The target is ribosomal-protein-alanine N-acetyltransferase from Archaea.

Target sequence: MPQQYSNYLTSPKSGVVVRKATAGDIPRIVRIESESFKDPYSPLLLMNLLSLYPTGFLVAESHQGILGYIIVRIIGGKGHIIGLATDEKARGKGVGSLLVKKAMEYFKTRSAKGAWLEVRTSNINAQNFYEKRGFQPLRIIKRYYGDGEDALLLYHHLLA

Starting binder: QAFERPYIVLLTYAELLLRLAGKMTPSEKRFALKQAREAYKRIIENNGHSEEDVREYLEIYYDEEETEEIMRLMKG

A model of the two together, with the target as the first chain:
Amino acid sequence: MPQQYSNYLTSPKSGVVVRKATAGDIPRIVRIESESFKDPYSPLLLMNLLSLYPTGFLVAESHQGILGYIIVRIIGGKGHIIGLATDEKARGKGVGSLLVKKAMEYFKTRSAKGAWLEVRTSNINAQNFYEKRGFQPLRIIKRYYGDGEDALLLYHHLLA
Amino acid sequence: QAFERPYIVLLTYAELLLRLAGKMTPSEKRFALKQAREAYKRIIENNGHSEEDVREYLEIYYDEEETEEIMRLMKG
């Protein structure tokens, strides 16, 4: 670090830092999940994901608390984004982009071959969000979601 | 209606069973197996997927040996 004001994690314009999630963050993450998705992860599943992937479960935090989170893992040398959501008031303000940037840095540090994720075919905003960040459609997984909706499998090469 | 992402549930509890079973209590292992099997059953029955469909999905993330171990656990 050149100096301690070095704003590696706080250089974004709003004093937002990205850090590993803790168990104490789970109630707020549950709330963001419930407000973001019609099929939110349960509190128990979120606790298990934190336990299994503690270095890949990140929160974005400001003075106002948790603004968003991302959950990632590496399986077989492949990065997998399991979840990403931002608080409603923080949407459109770069929090999701910051979280994805940190996830991609994490994958590169672990020498992942690439990054994969699934999104609802109806979720055009999420598809556009990821495509702007270098993800490309790979295939459709028919009837992937519990309500029968298809997923679009997205892929980021990382090596280029 | 509470919707689920059954493949994420399957992957999560299958991964626990593959990687952490030796560090789990018998109760924790039974719970994880129940959750993974319920997710698997929902995938077959509700999503209309065959066993081969599930294998193809698992092989996005797991090698063949790990995939077959997961499938054995789901059907066991």

Every structure and every shift in binding described here is a computer prediction, with nothing measured at the bench.

Q: The first round tries H49F, in the loop after the binder's second helix. What does it do?

A: It is predicted to bind worse. H49 hydrogen-bonds to the backbone of target K142 and R143, whereas phenylalanine can only rest against them. Binder N47 also loses its bonds to the backbone of target R143 and Y144. Exposed backbone needs polar partners, which probably explains the loss. The starting design remains the reference.

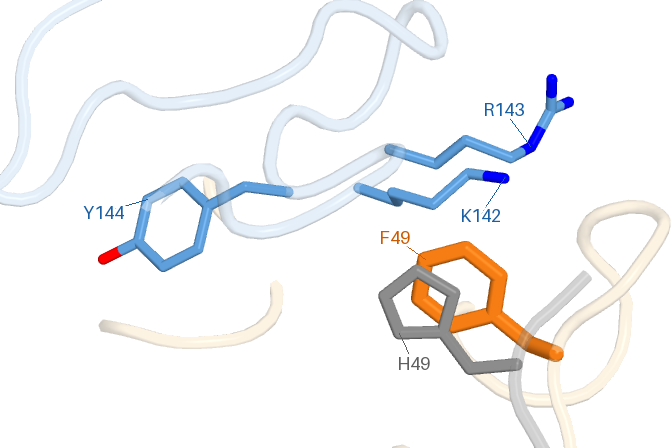
H49F near target K142, R143 and Y144, with the old side chain gray, the new one orange and target residues blue. Here and below, any dashes link polar atoms that lie close in one sampled model; some don't hold up in repeat predictions, and the text doesn't count them.

Q: What about I60Q, in the binder's third helix?

A: This change is expected to hurt. I60 lies against target R139 and makes a backbone hydrogen bond to target K78. Glutamine gives up both for a hydrogen bond to R139. Arginine has a long hydrocarbon stem, and covering it may be worth more than the new bond. The reference keeps I60.

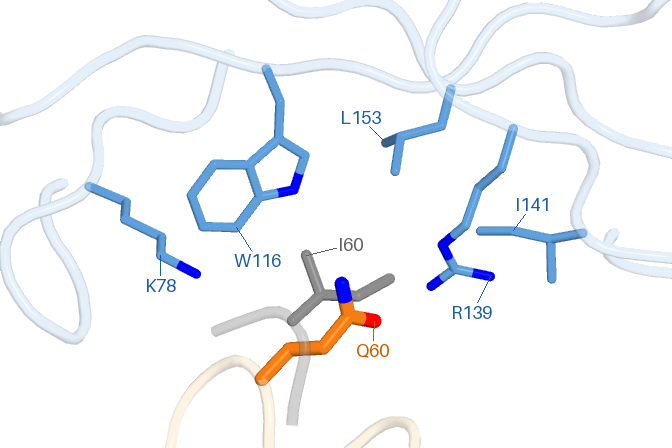
I60Q near target K78, R139 and L153.

Q: How does I8L fare in the binder's first helix?

A: It is predicted to be tolerated. Leucine nestles against target Y41 and I82, as its isomer isoleucine does. With the same hydrophobic partners and no clear advantage, the change is not kept.

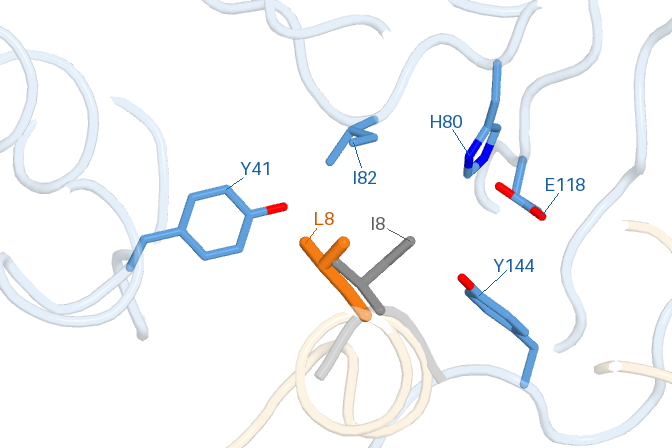
I8L near target Y41 and I82.

Q: What happens with A2H, in the binder's N-terminal loop?

A: It is predicted to boost binding. Alanine has no lasting contact with the target, but histidine reaches target Y41 and S42 and hydrogen-bonds to the backbone of S42. The backbones of binder H2, F3 and E4 now bond to target D39, and that of F3 also to target G146, while binder R5 loses its salt bridge with D39. The larger, polar ring seems to give the loop a foothold. This design becomes the reference.

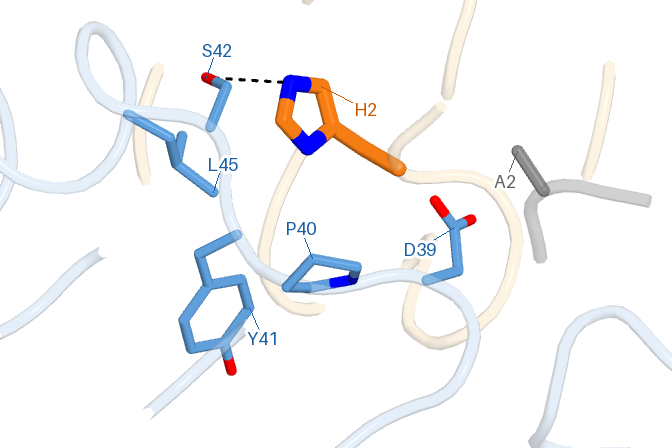
A2H near target D39, Y41 and S42, with the old binder laid onto the new pose.

Q: What comes of Y61W, in the binder's third helix?

A: Predicted binding stays about level. Y61 hydrogen-bonds to target H80 and E118 and leans on H80 and W116. Tryptophan drops those bonds but adds contact with target I75 and K78, so the broader surface may compensate. Elsewhere, binder F3 and E4 lose their new backbone bonds and R5 regains its salt bridge. The reference keeps Y61.

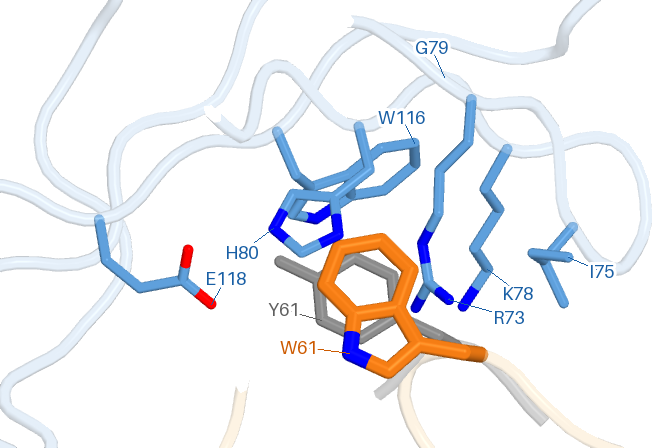
Y61W near target I75, K78, H80, W116 and E118.

Q: Does V9I, in the binder's first helix, make a difference?

A: Little or none is predicted. Valine only grazes target L45, and isoleucine does no more, so the added carbon apparently finds nothing to fill. Binder L11 and E15 pick up contact with target I75, and the F3 and E4 backbone bonds again disappear. V9 stays.

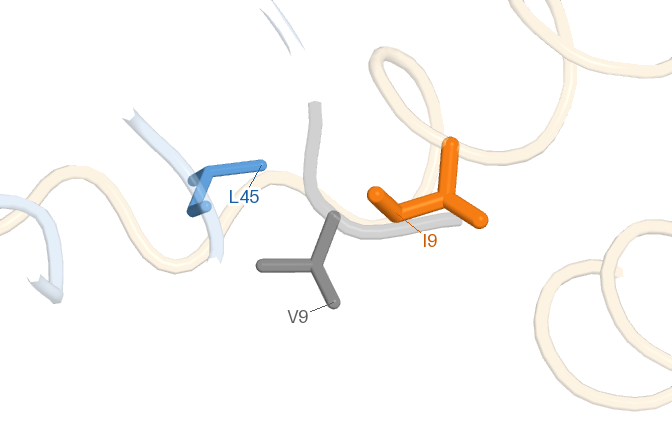
V9I near target L45.

Q: What does H49F do now that the binder carries H2?

A: The result is a large predicted loss. Phenylalanine again touches target K142 and R143 without replacing histidine's hydrogen bonds to their backbone. Binder F3 and E4 lose their backbone bonds too, but that also happens in neutral rounds, so the missing histidine bonds are the likelier cause. H49 stays.

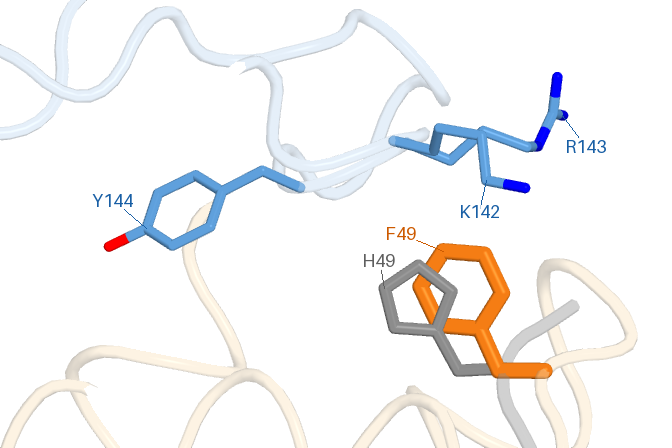
H49F near target K142, R143 and Y144.

Q: How about R19Y, further along the binder's first helix?

A: The change is predicted to be neutral. Arginine only brushes target L52 and I75, and tyrosine makes no consistent contact, which suggests there is little to lose here. New hydrogen bonds from binder T12 to target R73 and from binder E15 to the backbone of target G76 bring no net benefit. The reference is unchanged.

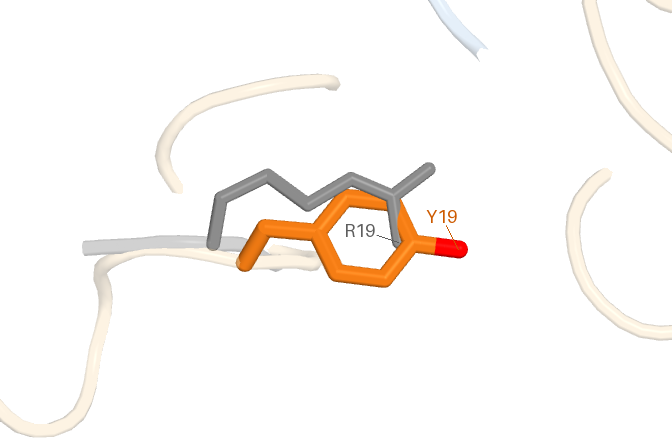
R19Y, with the old binder laid onto the new pose and no target residue close enough to draw.

Q: The next round tries Y57L, in the binder's third helix. What follows?

A: It is predicted to be damaging. Y57 sits against target I141 and Y144 while hydrogen-bonding to target E118 and Y144. Leucine preserves the nonpolar contacts but has no hydroxyl to make the bonds. The site appears to want both features of tyrosine, and Y57 is retained.

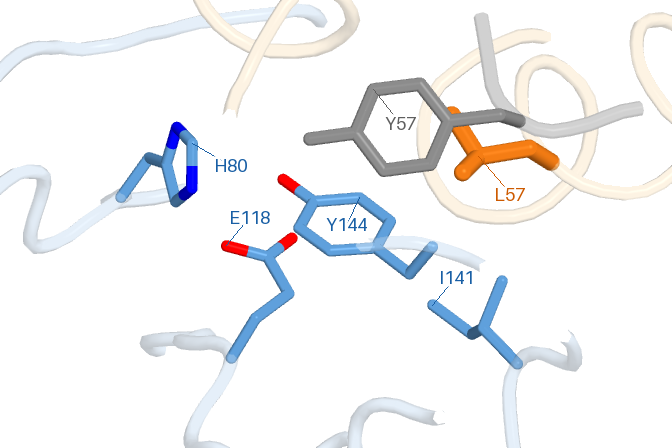
Y57L near target E118, I141 and Y144.

Q: What is the effect of F3I, in the binder's N-terminal loop?

A: Binding is predicted to diminish. The backbone of F3 bonds to target D39 and G146, while isoleucine merely skims G146. A branched side chain might favor a different loop shape, but other variants shed these bonds at no predicted cost, so the contacts do not fully explain the result. F3 stays.

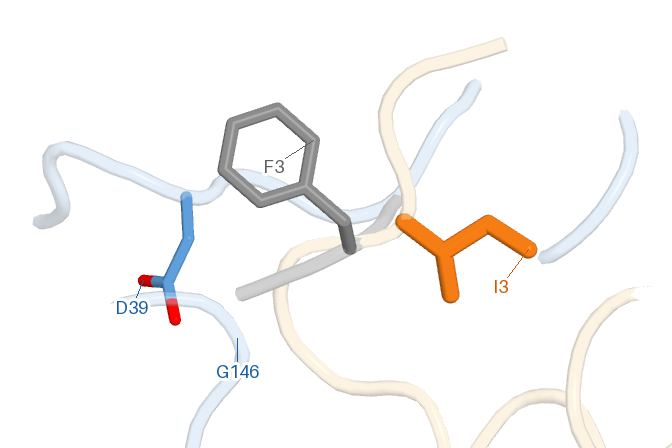
F3I near target D39 and G146.

Q: And L16K, in the binder's first helix?

A: It is expected neither to help nor to hurt. Leucine touches target N48 and L52. Lysine keeps the L52 contact and hydrogen-bonds to N48. Its hydrocarbon stem can plausibly stand in for leucine while its charged tip finds a polar partner. The change is not adopted.

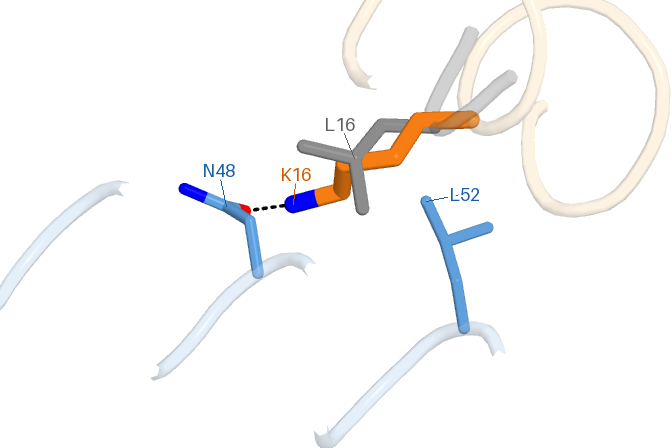
L16K near target N48 and L52.

Q: Where does Y61I take the binder?

A: It is predicted to bind about as well as the reference. Isoleucine loses tyrosine's hydrogen bonds to target H80 and E118, but touches target I75 and W116 and bonds through its backbone to target K78. The whole binder shifts, with its L11 reaching W116 and its I8 and T12 bonding to target R73. This rearrangement may offset what is lost. The reference keeps Y61.

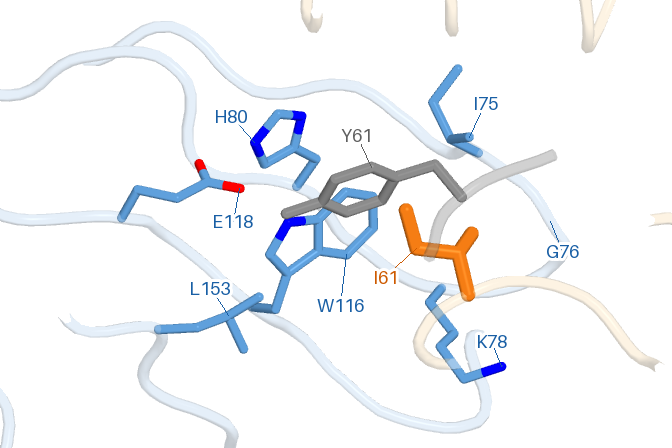
Y61I near target I75, K78, H80, W116 and E118.

Q: What does N47R do at the end of the binder's second helix?

A: It brings a predicted loss. The N47 side chain hydrogen-bonds to the backbone of target R143, Y144 and Y145. With arginine, only the bond from the binder's own backbone to R143 survives. A short amide that both donates and accepts hydrogen bonds seems to fit this loop in a way that a long, positive side chain cannot. N47 stays.

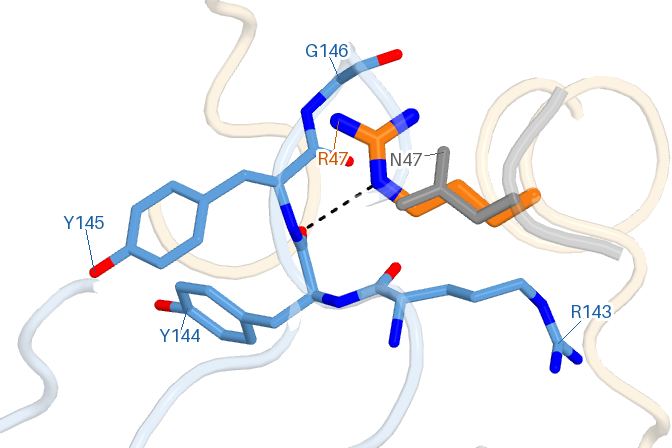
N47R near target R143, Y144 and Y145.

Q: How does the binder respond to Y61H?

A: This change is predicted to be tolerated. Histidine keeps contact with target H80, but neither touches target W116 nor makes tyrosine's hydrogen bonds. No new contact compensates. Taken with tryptophan and isoleucine, this suggests that the Y61 bonds are dispensable, however convincing they look. The reference is unchanged.

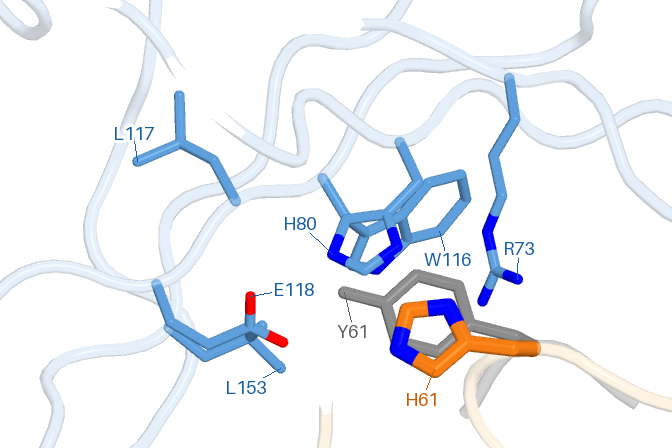
Y61H near target H80, W116 and E118.

Q: What happens when I8L is tried in the binder that carries H2?

A: This time it is predicted to bind worse. Leucine still meets target Y41 and I82, so its own contacts do not explain the drop. Elsewhere, binder F3, R5 and Y13 lose contacts with target G146, F37 and L45, respectively. Since the same change was neutral earlier, its effect may depend on how the nearby N-terminal loop sits. I8 stays.

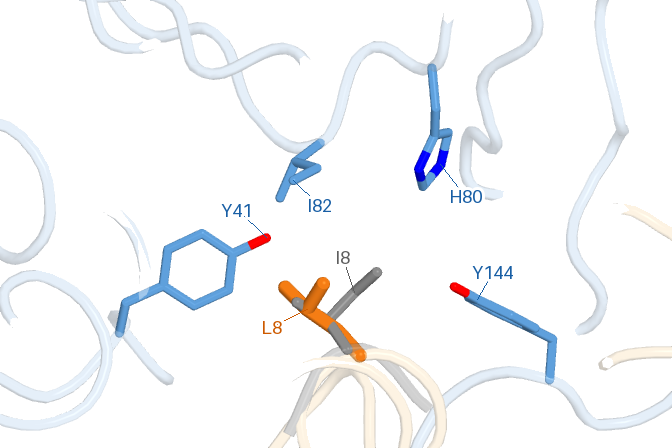
I8L near target Y41 and I82.

Q: What comes of I60N in the binder's third helix?

A: It is predicted to diminish binding sharply. In the current reference, I60 rests against target R139 and L153 and bonds through its backbone to target K78. Asparagine holds none of these contacts. It is polar like glutamine but shorter, and makes no substitute bond to R139, which may account for the larger loss. It is not kept.

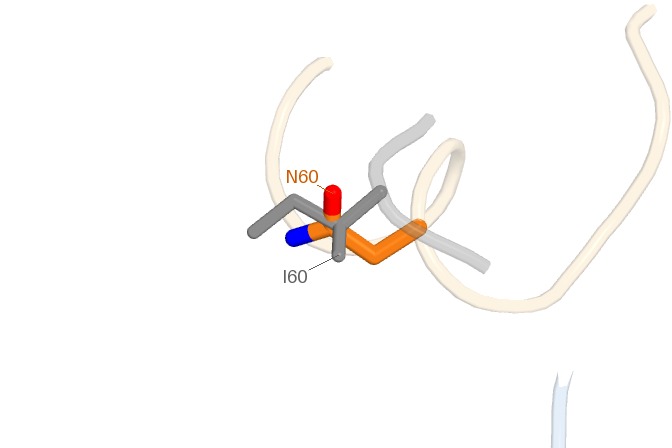
I60N, with the old binder laid onto the new pose and no target residue close enough to draw.

Q: And if the binder's change is I60G?

A: That is expected to hurt. Glycine keeps the backbone bond to target K78 but has no side chain to meet target R139 and L153, and it may also loosen the helix. Binder Y57 loses its bond to target Y144 as well. Glutamine, asparagine and glycine all give up isoleucine's nonpolar contact, which is probably what matters most here. I60 stays.

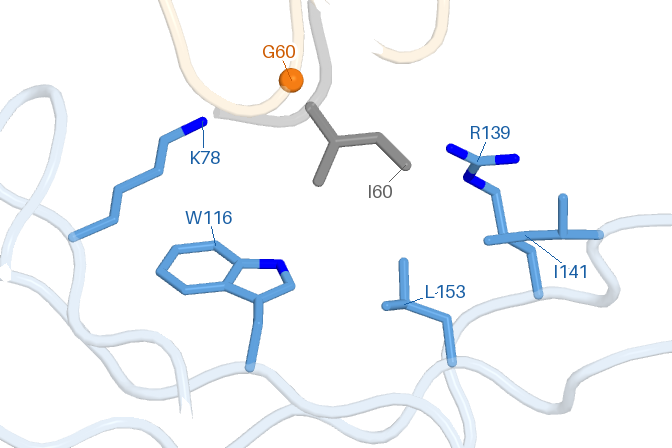
I60G near target K78, R139 and L153.

Q: What does L16M do in the binder's first helix?

A: Predicted binding is essentially unchanged. Methionine lies against target N48 and L52, just as leucine does. As with lysine, a side chain with enough hydrocarbon to reach L52 appears sufficient. The reference keeps L16.

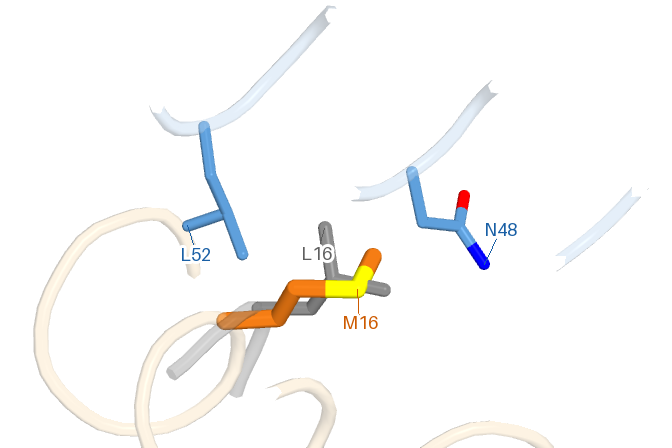
L16M near target N48 and L52.

Q: How does T12V fare in the same binder helix?

A: It is predicted to be advantageous. Threonine sits against target L45 and L49, and valine keeps those contacts while adding target L52. The two side chains are nearly the same shape, but valine has a methyl in place of the hydroxyl, which likely suits these leucine surroundings. Binder R5 regains its salt bridge with target D39 as the F3 and E4 backbone bonds disappear. This design becomes the reference.

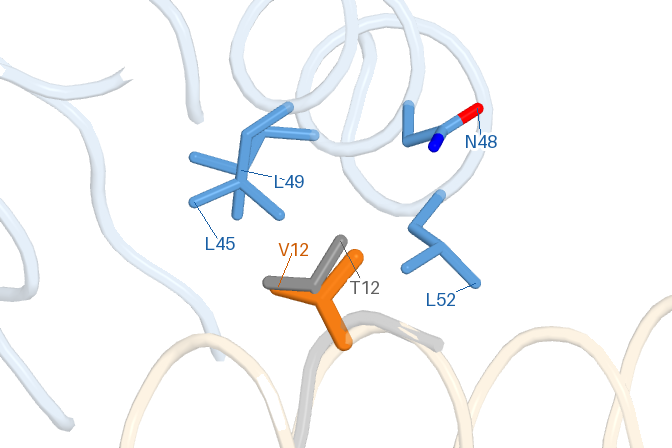
T12V near target L45, L49 and L52.

The best design overall carries A2H and T12V. It is predicted to bind far better than the starting binder, and its interface is modelled with confidence.

Final binder: QHFERPYIVLLVYAELLLRLAGKMTPSEKRFALKQAREAYKRIIENNGHSEEDVREYLEIYYDEEETEEIMRLMKG

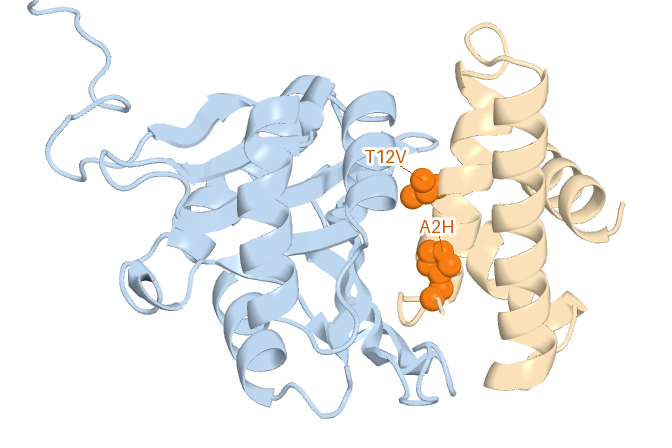
The whole final complex, with the target pale blue, the binder pale orange and the side chains that differ from the start as orange spheres.

So what does this target want from a binder? On its helical patch of L45, L49 and L52, the predictions favor nonpolar contact, with valine preferred to threonine at binder position 12. Binder position 16, at the edge of that patch, accepts leucine, methionine or lysine. Against target Y41 and I82, isoleucine is the safer choice at binder position 8.

Along the target loop from K142 to Y145, the predictions favor compact polar side chains that bond to backbone, as binder N47 and H49 do. Nearby, they favor tyrosine at binder position 57, whose hydroxyl can bond to target E118 and Y144, and a hydrophobic side chain at binder position 60 to cover target R139 and L153.

At the binder's N-terminus, H2 and F3 are favored, although H2 has no steady contact in the final model and the loop's backbone bonds come and go. Binder positions 9, 19 and 61 accept the substitutions tried, with no predicted gain. The changes to avoid are those that remove the side-chain hydrogen bonds of binder N47, H49 or Y57, or replace binder I60 with a polar residue or glycine.